# Fitting a nanobody to a CBS domain-containing protein

How do you grip a surface where charged lysines sit beside greasy side chains, an aromatic ring and backbone groups open to hydrogen bonding? That is the problem posed by this site on our target, a CBS domain-containing protein.

Here is the target: MRVKDIMHNVTKISSDVVVSEAASIMDQKQVGSMLVEKDDKIVGIMTEKDILKKIVAKGKNPDVLRVKDIMSYPIITIDANEHILGASRKLDKHRIRRLIVIENKKIIGKVTSNSISRNLKYSLAKYGSVYTRPEY

And our starting nanobody: QVQLQESGGGLVQAGGSLRLSCAASGTTIRDYILGWYRQAPGKEREFVATINVFGNTKYADSVKGRFTISRDNAKNTVYLQMNSLKPEDTAVYYCAVRDPVIGEPLYWGQGTQVTVSS

All structures and binding effects here are computed estimates, untested at the bench. Numbering runs sequentially along each chain, without an antibody scheme. Every substitution is made in the nanobody, on the best design so far, our baseline, and is carried forward only if the variant beats it.

## 1. R30G/D31S

We begin in CDR1. R30 forms a salt bridge with target D39 while lying near the like-charged K38, and D31 pairs with target K41. Here's the takeaway for R30G/D31S: predicted binding deteriorates. No reliable pose emerges, and losing both salt bridges may outweigh any relief from repulsion.

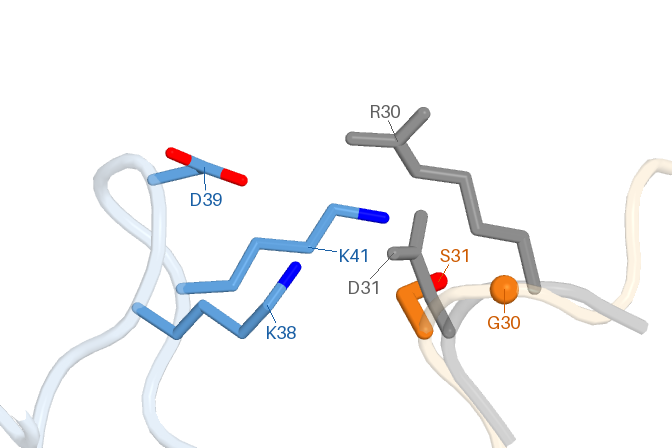
R30G/D31S near target K38, D39 and K41, with old side chains gray, new ones orange and target residues blue. In every panel, a dashed line is a polar contact in that particular model; the text goes by what most predictions agree on, which may be fewer bonds.

## 2. K58V/R98W

In CDR2, K58 rests on target Y73 and hydrogen-bonds to its backbone, while R98 in CDR3 contacts target P74. The computed binding verdict for K58V/R98W: worsened. The nanobody's placement becomes uncertain, and we cannot tell which substitution is responsible.

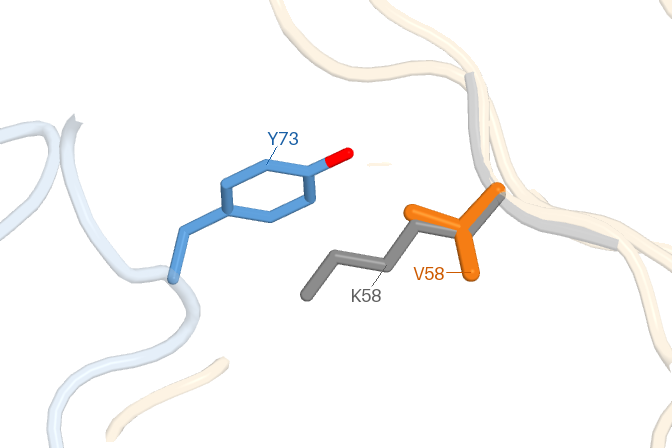
K58V beside target Y73, with the variant laid onto the earlier pose.

## 3. T50M

T50, in CDR2, only grazes target Y73. Against the baseline, T50M is predicted to win on binding, so we keep it. Methionine settles against target Y73 and P74, probably because its longer, flexible side chain reaches nonpolar surface that threonine cannot. Binder D31 stops packing against target K41 but retains the salt bridge.

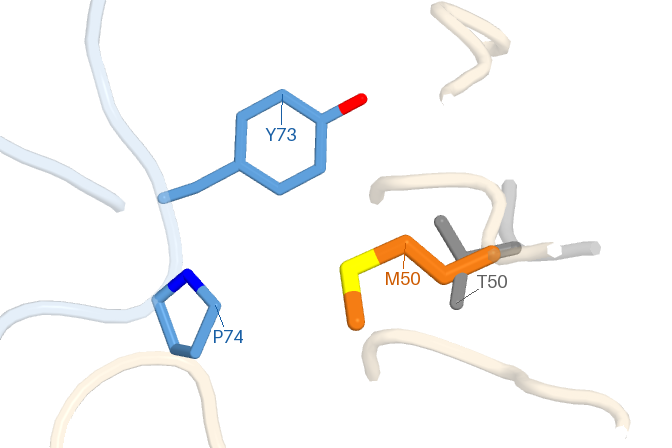
T50M with target Y73 and P74.

## 4. D31A/N52D

Now take that salt-bridging D31 together with CDR2's N52, which leans on target Y73. The D31A/N52D pair severely compromises predicted affinity. There is no dependable pose, but removing an ion pair and putting a carboxylate against an aromatic ring could both be costly.

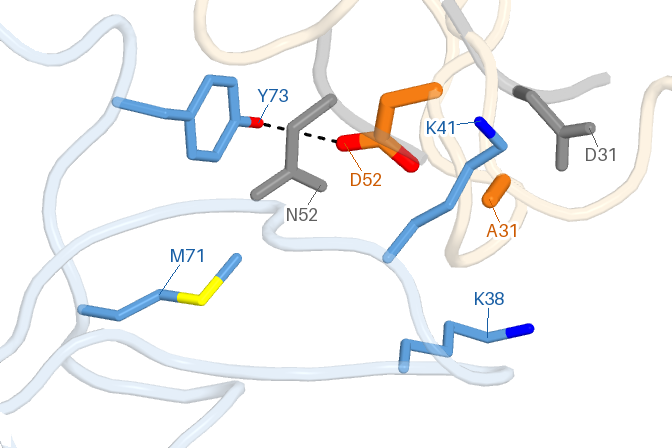
D31A/N52D with target K38, K41, M71 and Y73.

## 5. N52I/K58I

Binder N52 and K58 both touch target Y73, the lysine also bonding to its backbone. The takeaway for N52I/K58I: modeled binding deteriorates sharply, with no convincing pose. Isoleucine branches near the backbone and its side chain cannot hydrogen-bond, which could matter at either position.

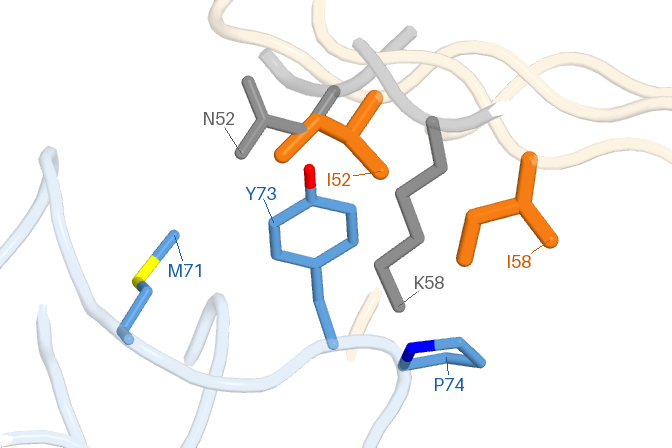
N52I/K58I with target M71, Y73 and P74.

## 6. P100R

Over in CDR3, P100 sits against target V43 and shares a backbone hydrogen bond with target I75. The predicted verdict on P100R: binding is much worse. The complex has no settled arrangement. A long, positive side chain plausibly suits neither this nonpolar patch nor the nearby target K41.

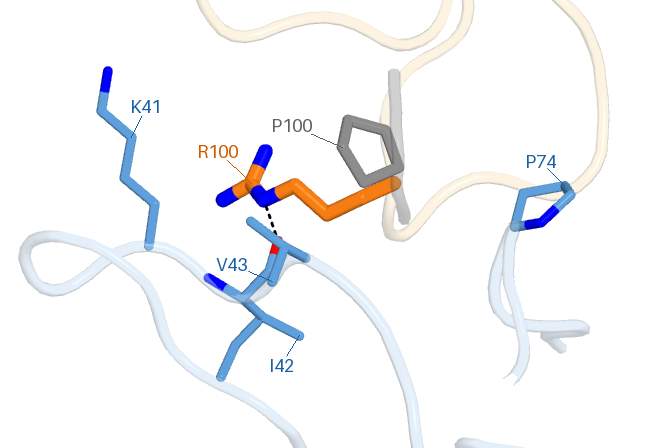
P100R with target K41, I42, V43 and P74.

## 7. R98Q/I102F

Staying in CDR3, R98 now only brushes target P74, and binder I102 hardly reaches target K105. Against the baseline, R98Q/I102F wins on predicted binding, and both substitutions go forward.

Q98 makes no lasting contact, but F102 lies across I75, T77, I107 and the target's own I102. Binder V101 gains packing and a backbone bond with target I75, and N52 gains a backbone hydrogen bond with target Y73, while binder I33, V53 and P100 each lose a contact. The ring covering a largely hydrophobic patch is an attractive explanation, though nothing isolates it.

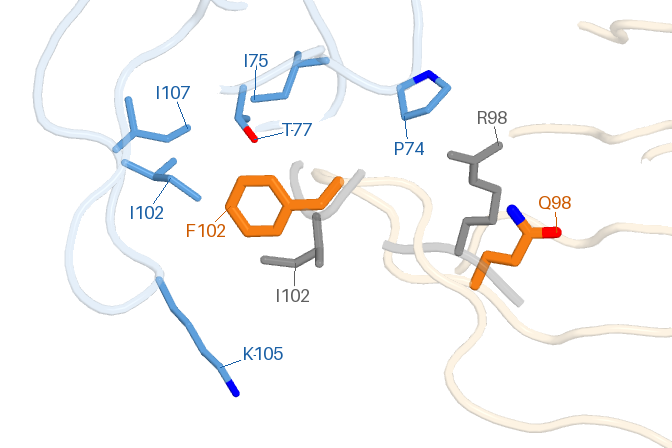
R98Q/I102F with target P74, I75, T77, I102, K105 and I107.

## 8. M50I/N52S

Back in CDR2, M50 and N52 both press on target Y73, with N52 adding its backbone hydrogen bond. The M50I/N52S pair greatly weakens computed affinity. Both new residues still touch the tyrosine, but that bond disappears, and binder V101 and F102 stop packing against target I75. Gains elsewhere, including a salt bridge from D31 to target K38, apparently cannot compensate.

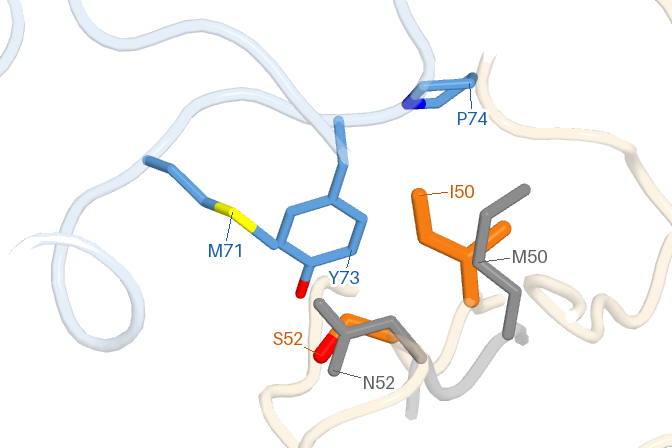
M50I/N52S with target M71, Y73 and P74.

## 9. F54L

F54, also in CDR2, nestles among target S15, K38, V43, K68 and M71. Here's the takeaway for F54L: expected binding falls steeply. Leucine loses target S15 and M71, and other binder contacts with target Y73 and I75 slip. Being hydrophobic seems insufficient here without the ring's size and flat shape.

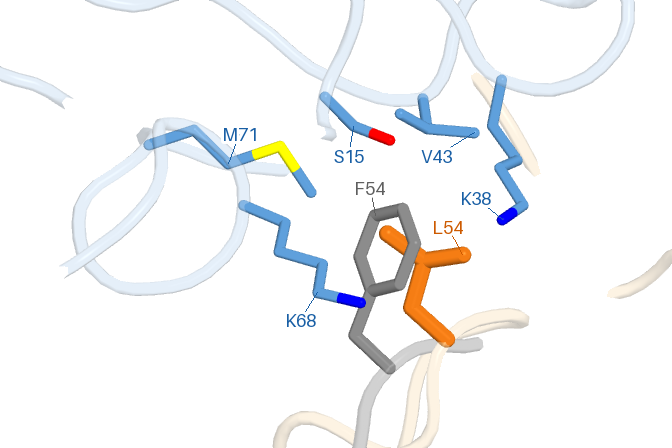
F54L with target S15, K38, V43, K68 and M71.

## 10. K58I/P100I

K58 still contacts target Y73 and bonds to its backbone, whereas P100 now merely skims target I42 and V43. The modeled binding verdict for K58I/P100I: improved, giving us a new baseline.

I58 keeps the tyrosine contact without the bond, and I100 packs against target V43. Binder M50 and N56 gain hydrogen bonds to target Y73 and K68 respectively, while V101 loses its bond to target I75. Better nonpolar packing may explain the gain, though we cannot divide the credit. Notice that K58I also appeared in variant 5, which casts suspicion on N52I there.

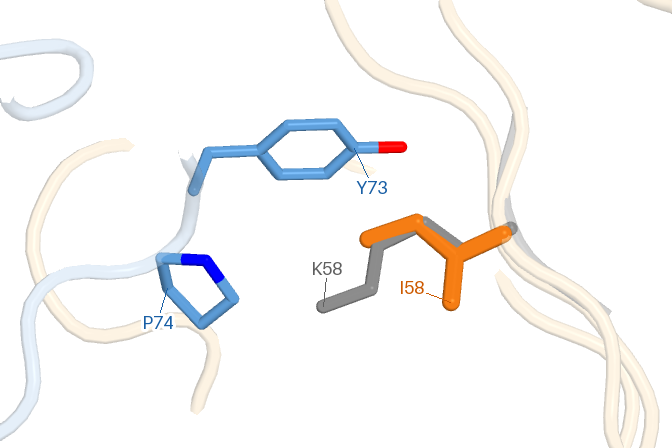
K58I with target Y73 and P74.

## 11. M50T/I100R

M50 now has both packing and a backbone hydrogen bond with target Y73, and I100 covers target V43. Against the baseline, M50T/I100R is expected to lose on binding. Threonine swaps the packing for another hydrogen bond, while binder N52 loses its own. Arginine still reaches V43 but presses against the positive target K41. Lost packing and repulsion would fit variants 3 and 6.

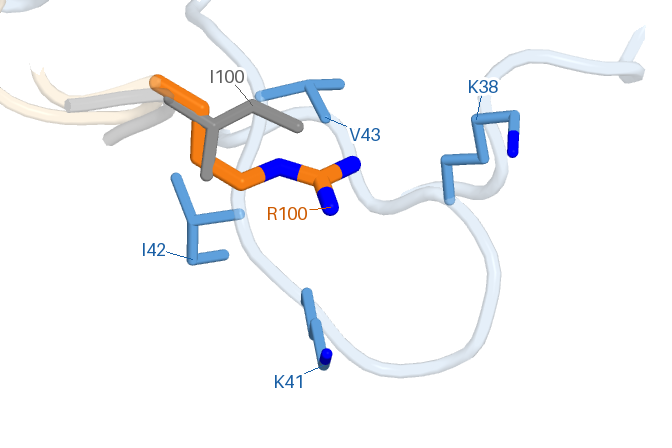
I100R with target K38, K41, I42 and V43.

## 12. N52G

What about N52 alone, with its packing and backbone hydrogen bond to target Y73? The N52G substitution sharply reduces predicted affinity. The bond survives, but the packing goes, and contacts shift in CDR1 and CDR3. This suggests that the side chain itself matters, and glycine may also loosen the loop.

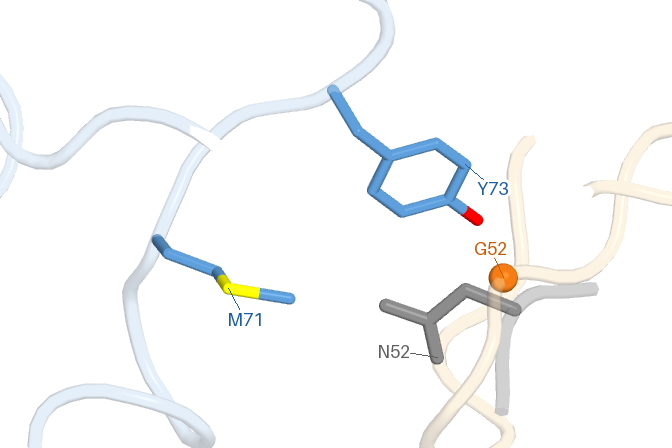
N52G with target M71 and Y73.

## 13. M50I/F54D

M50 holds target Y73, while F54 occupies its niche around target V43 and M71. The takeaway for M50I/F54D: computed binding deteriorates badly, leaving no trustworthy pose. Despite the neighboring target lysines, aspartate probably cannot replace the ring's packing, although M50I may contribute too.

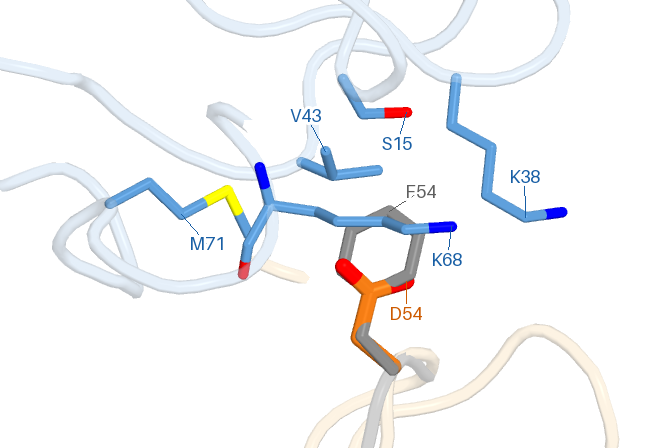
F54D laid onto the earlier pose, with target S15, K38, V43, K68 and M71.

## 14. N56I

N56, in CDR2, hydrogen-bonds to the backbone of target K68 and has a backbone bond with target Y73. The predicted binding verdict for N56I: worsened. Isoleucine keeps the Y73 bond and adds packing there, but loses the K68 bond. That polar link appears to be worth more than the added contact.

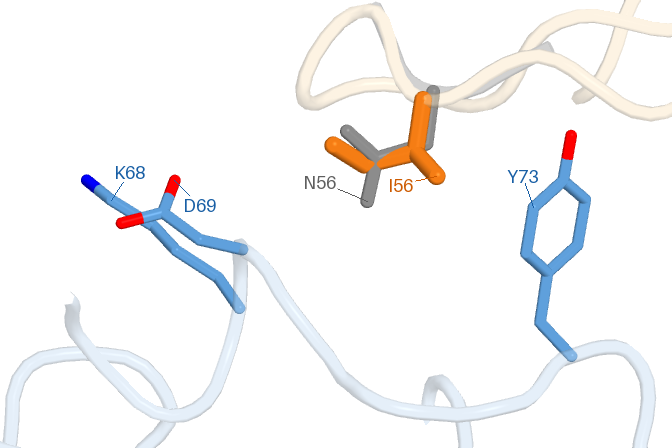
N56I with target K68, D69 and Y73.

## 15. F54V

We return to F54, whose ring spans target S15, K38, V43, K68 and M71. Against the baseline, F54V loses heavily on modeled binding. No clear docking arrangement emerges. Valine is shorter even than leucine and presumably leaves the niche underfilled.

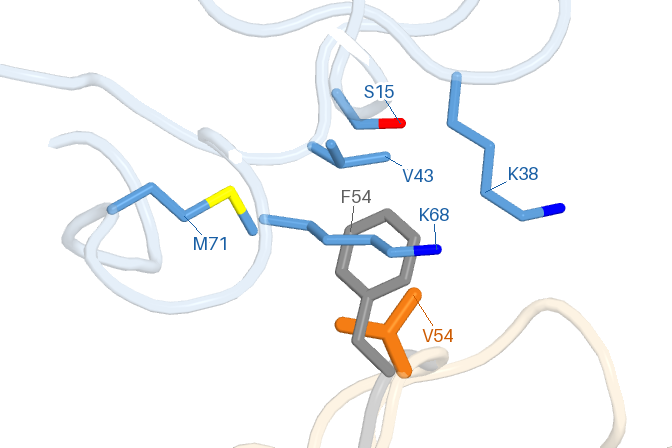
F54V laid onto the earlier pose, with target S15, K38, V43, K68 and M71.

## 16. I100D

Binder I100 rests on target V43. The I100D substitution strongly compromises expected affinity, and the pose is unresolved. With arginine also faring poorly here, the likely lesson is that this patch disfavors charge of either sign.

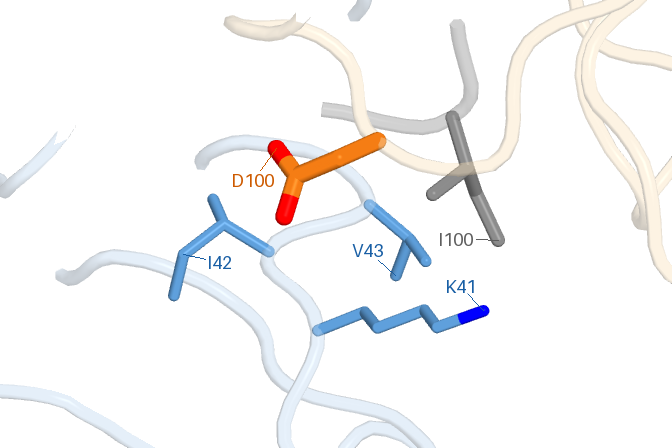
I100D with target K41, I42 and V43.

## 17. F54L/I58T

F54 fills the niche by target M71, and I58 lies against target Y73. Here's the takeaway for F54L/I58T: predicted binding drops steeply, without a credible pose. Leucine alone was already costly in variant 9, so we learn little about threonine.

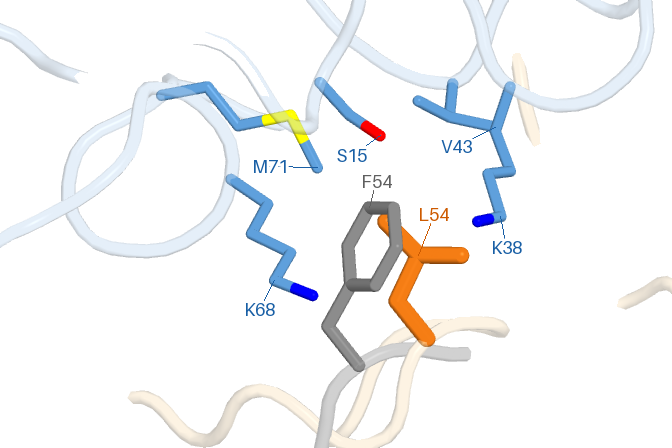
F54L among target S15, K38, V43, K68 and M71.

## What this target wants

The best design is variant 10, carrying T50M/K58I/R98Q/P100I/I102F. Its predicted binding is far better than the starting nanobody's, and its interface is modeled with confidence.

Here is its sequence: QVQLQESGGGLVQAGGSLRLSCAASGTTIRDYILGWYRQAPGKEREFVAMINVFGNTIYADSVKGRFTISRDNAKNTVYLQMNSLKPEDTAVYYCAVQDIVFGEPLYWGQGTQVTVSS

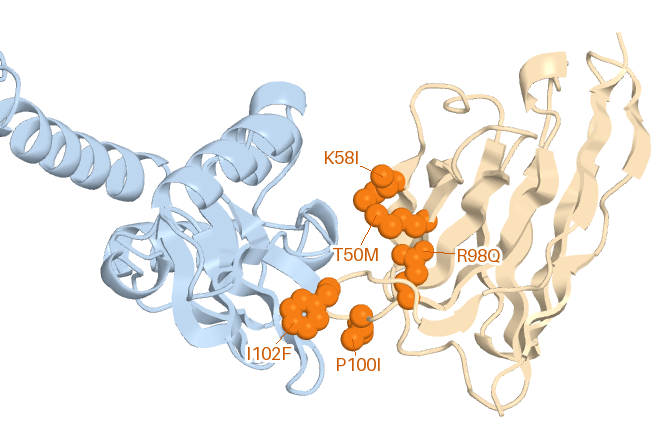
The final complex, with the target pale blue, the binder pale orange and side chains that differ from the start as orange spheres.

The predictions favor a binder that surrounds target Y73 using I33, M50, N52 and I58, with methionine's reach at 50 and asparagine retained at 52. They also favor phenylalanine at 54, filling the niche by target M71, and asparagine at 56, bonding to the backbone of target K68.

In CDR3 they favor nonpolar side chains: I100 on target V43, V101 on target I42, and F102 across target I75, T77 and I102. Remember that the gains involving binder positions 58, 98, 100 and 102 came in pairs.

What should we avoid? The predictions argue against shrinking binder F54, replacing N52, trading away N56's hydrogen bond, stripping the charges at 30 and 31 together, or placing either charge at 100.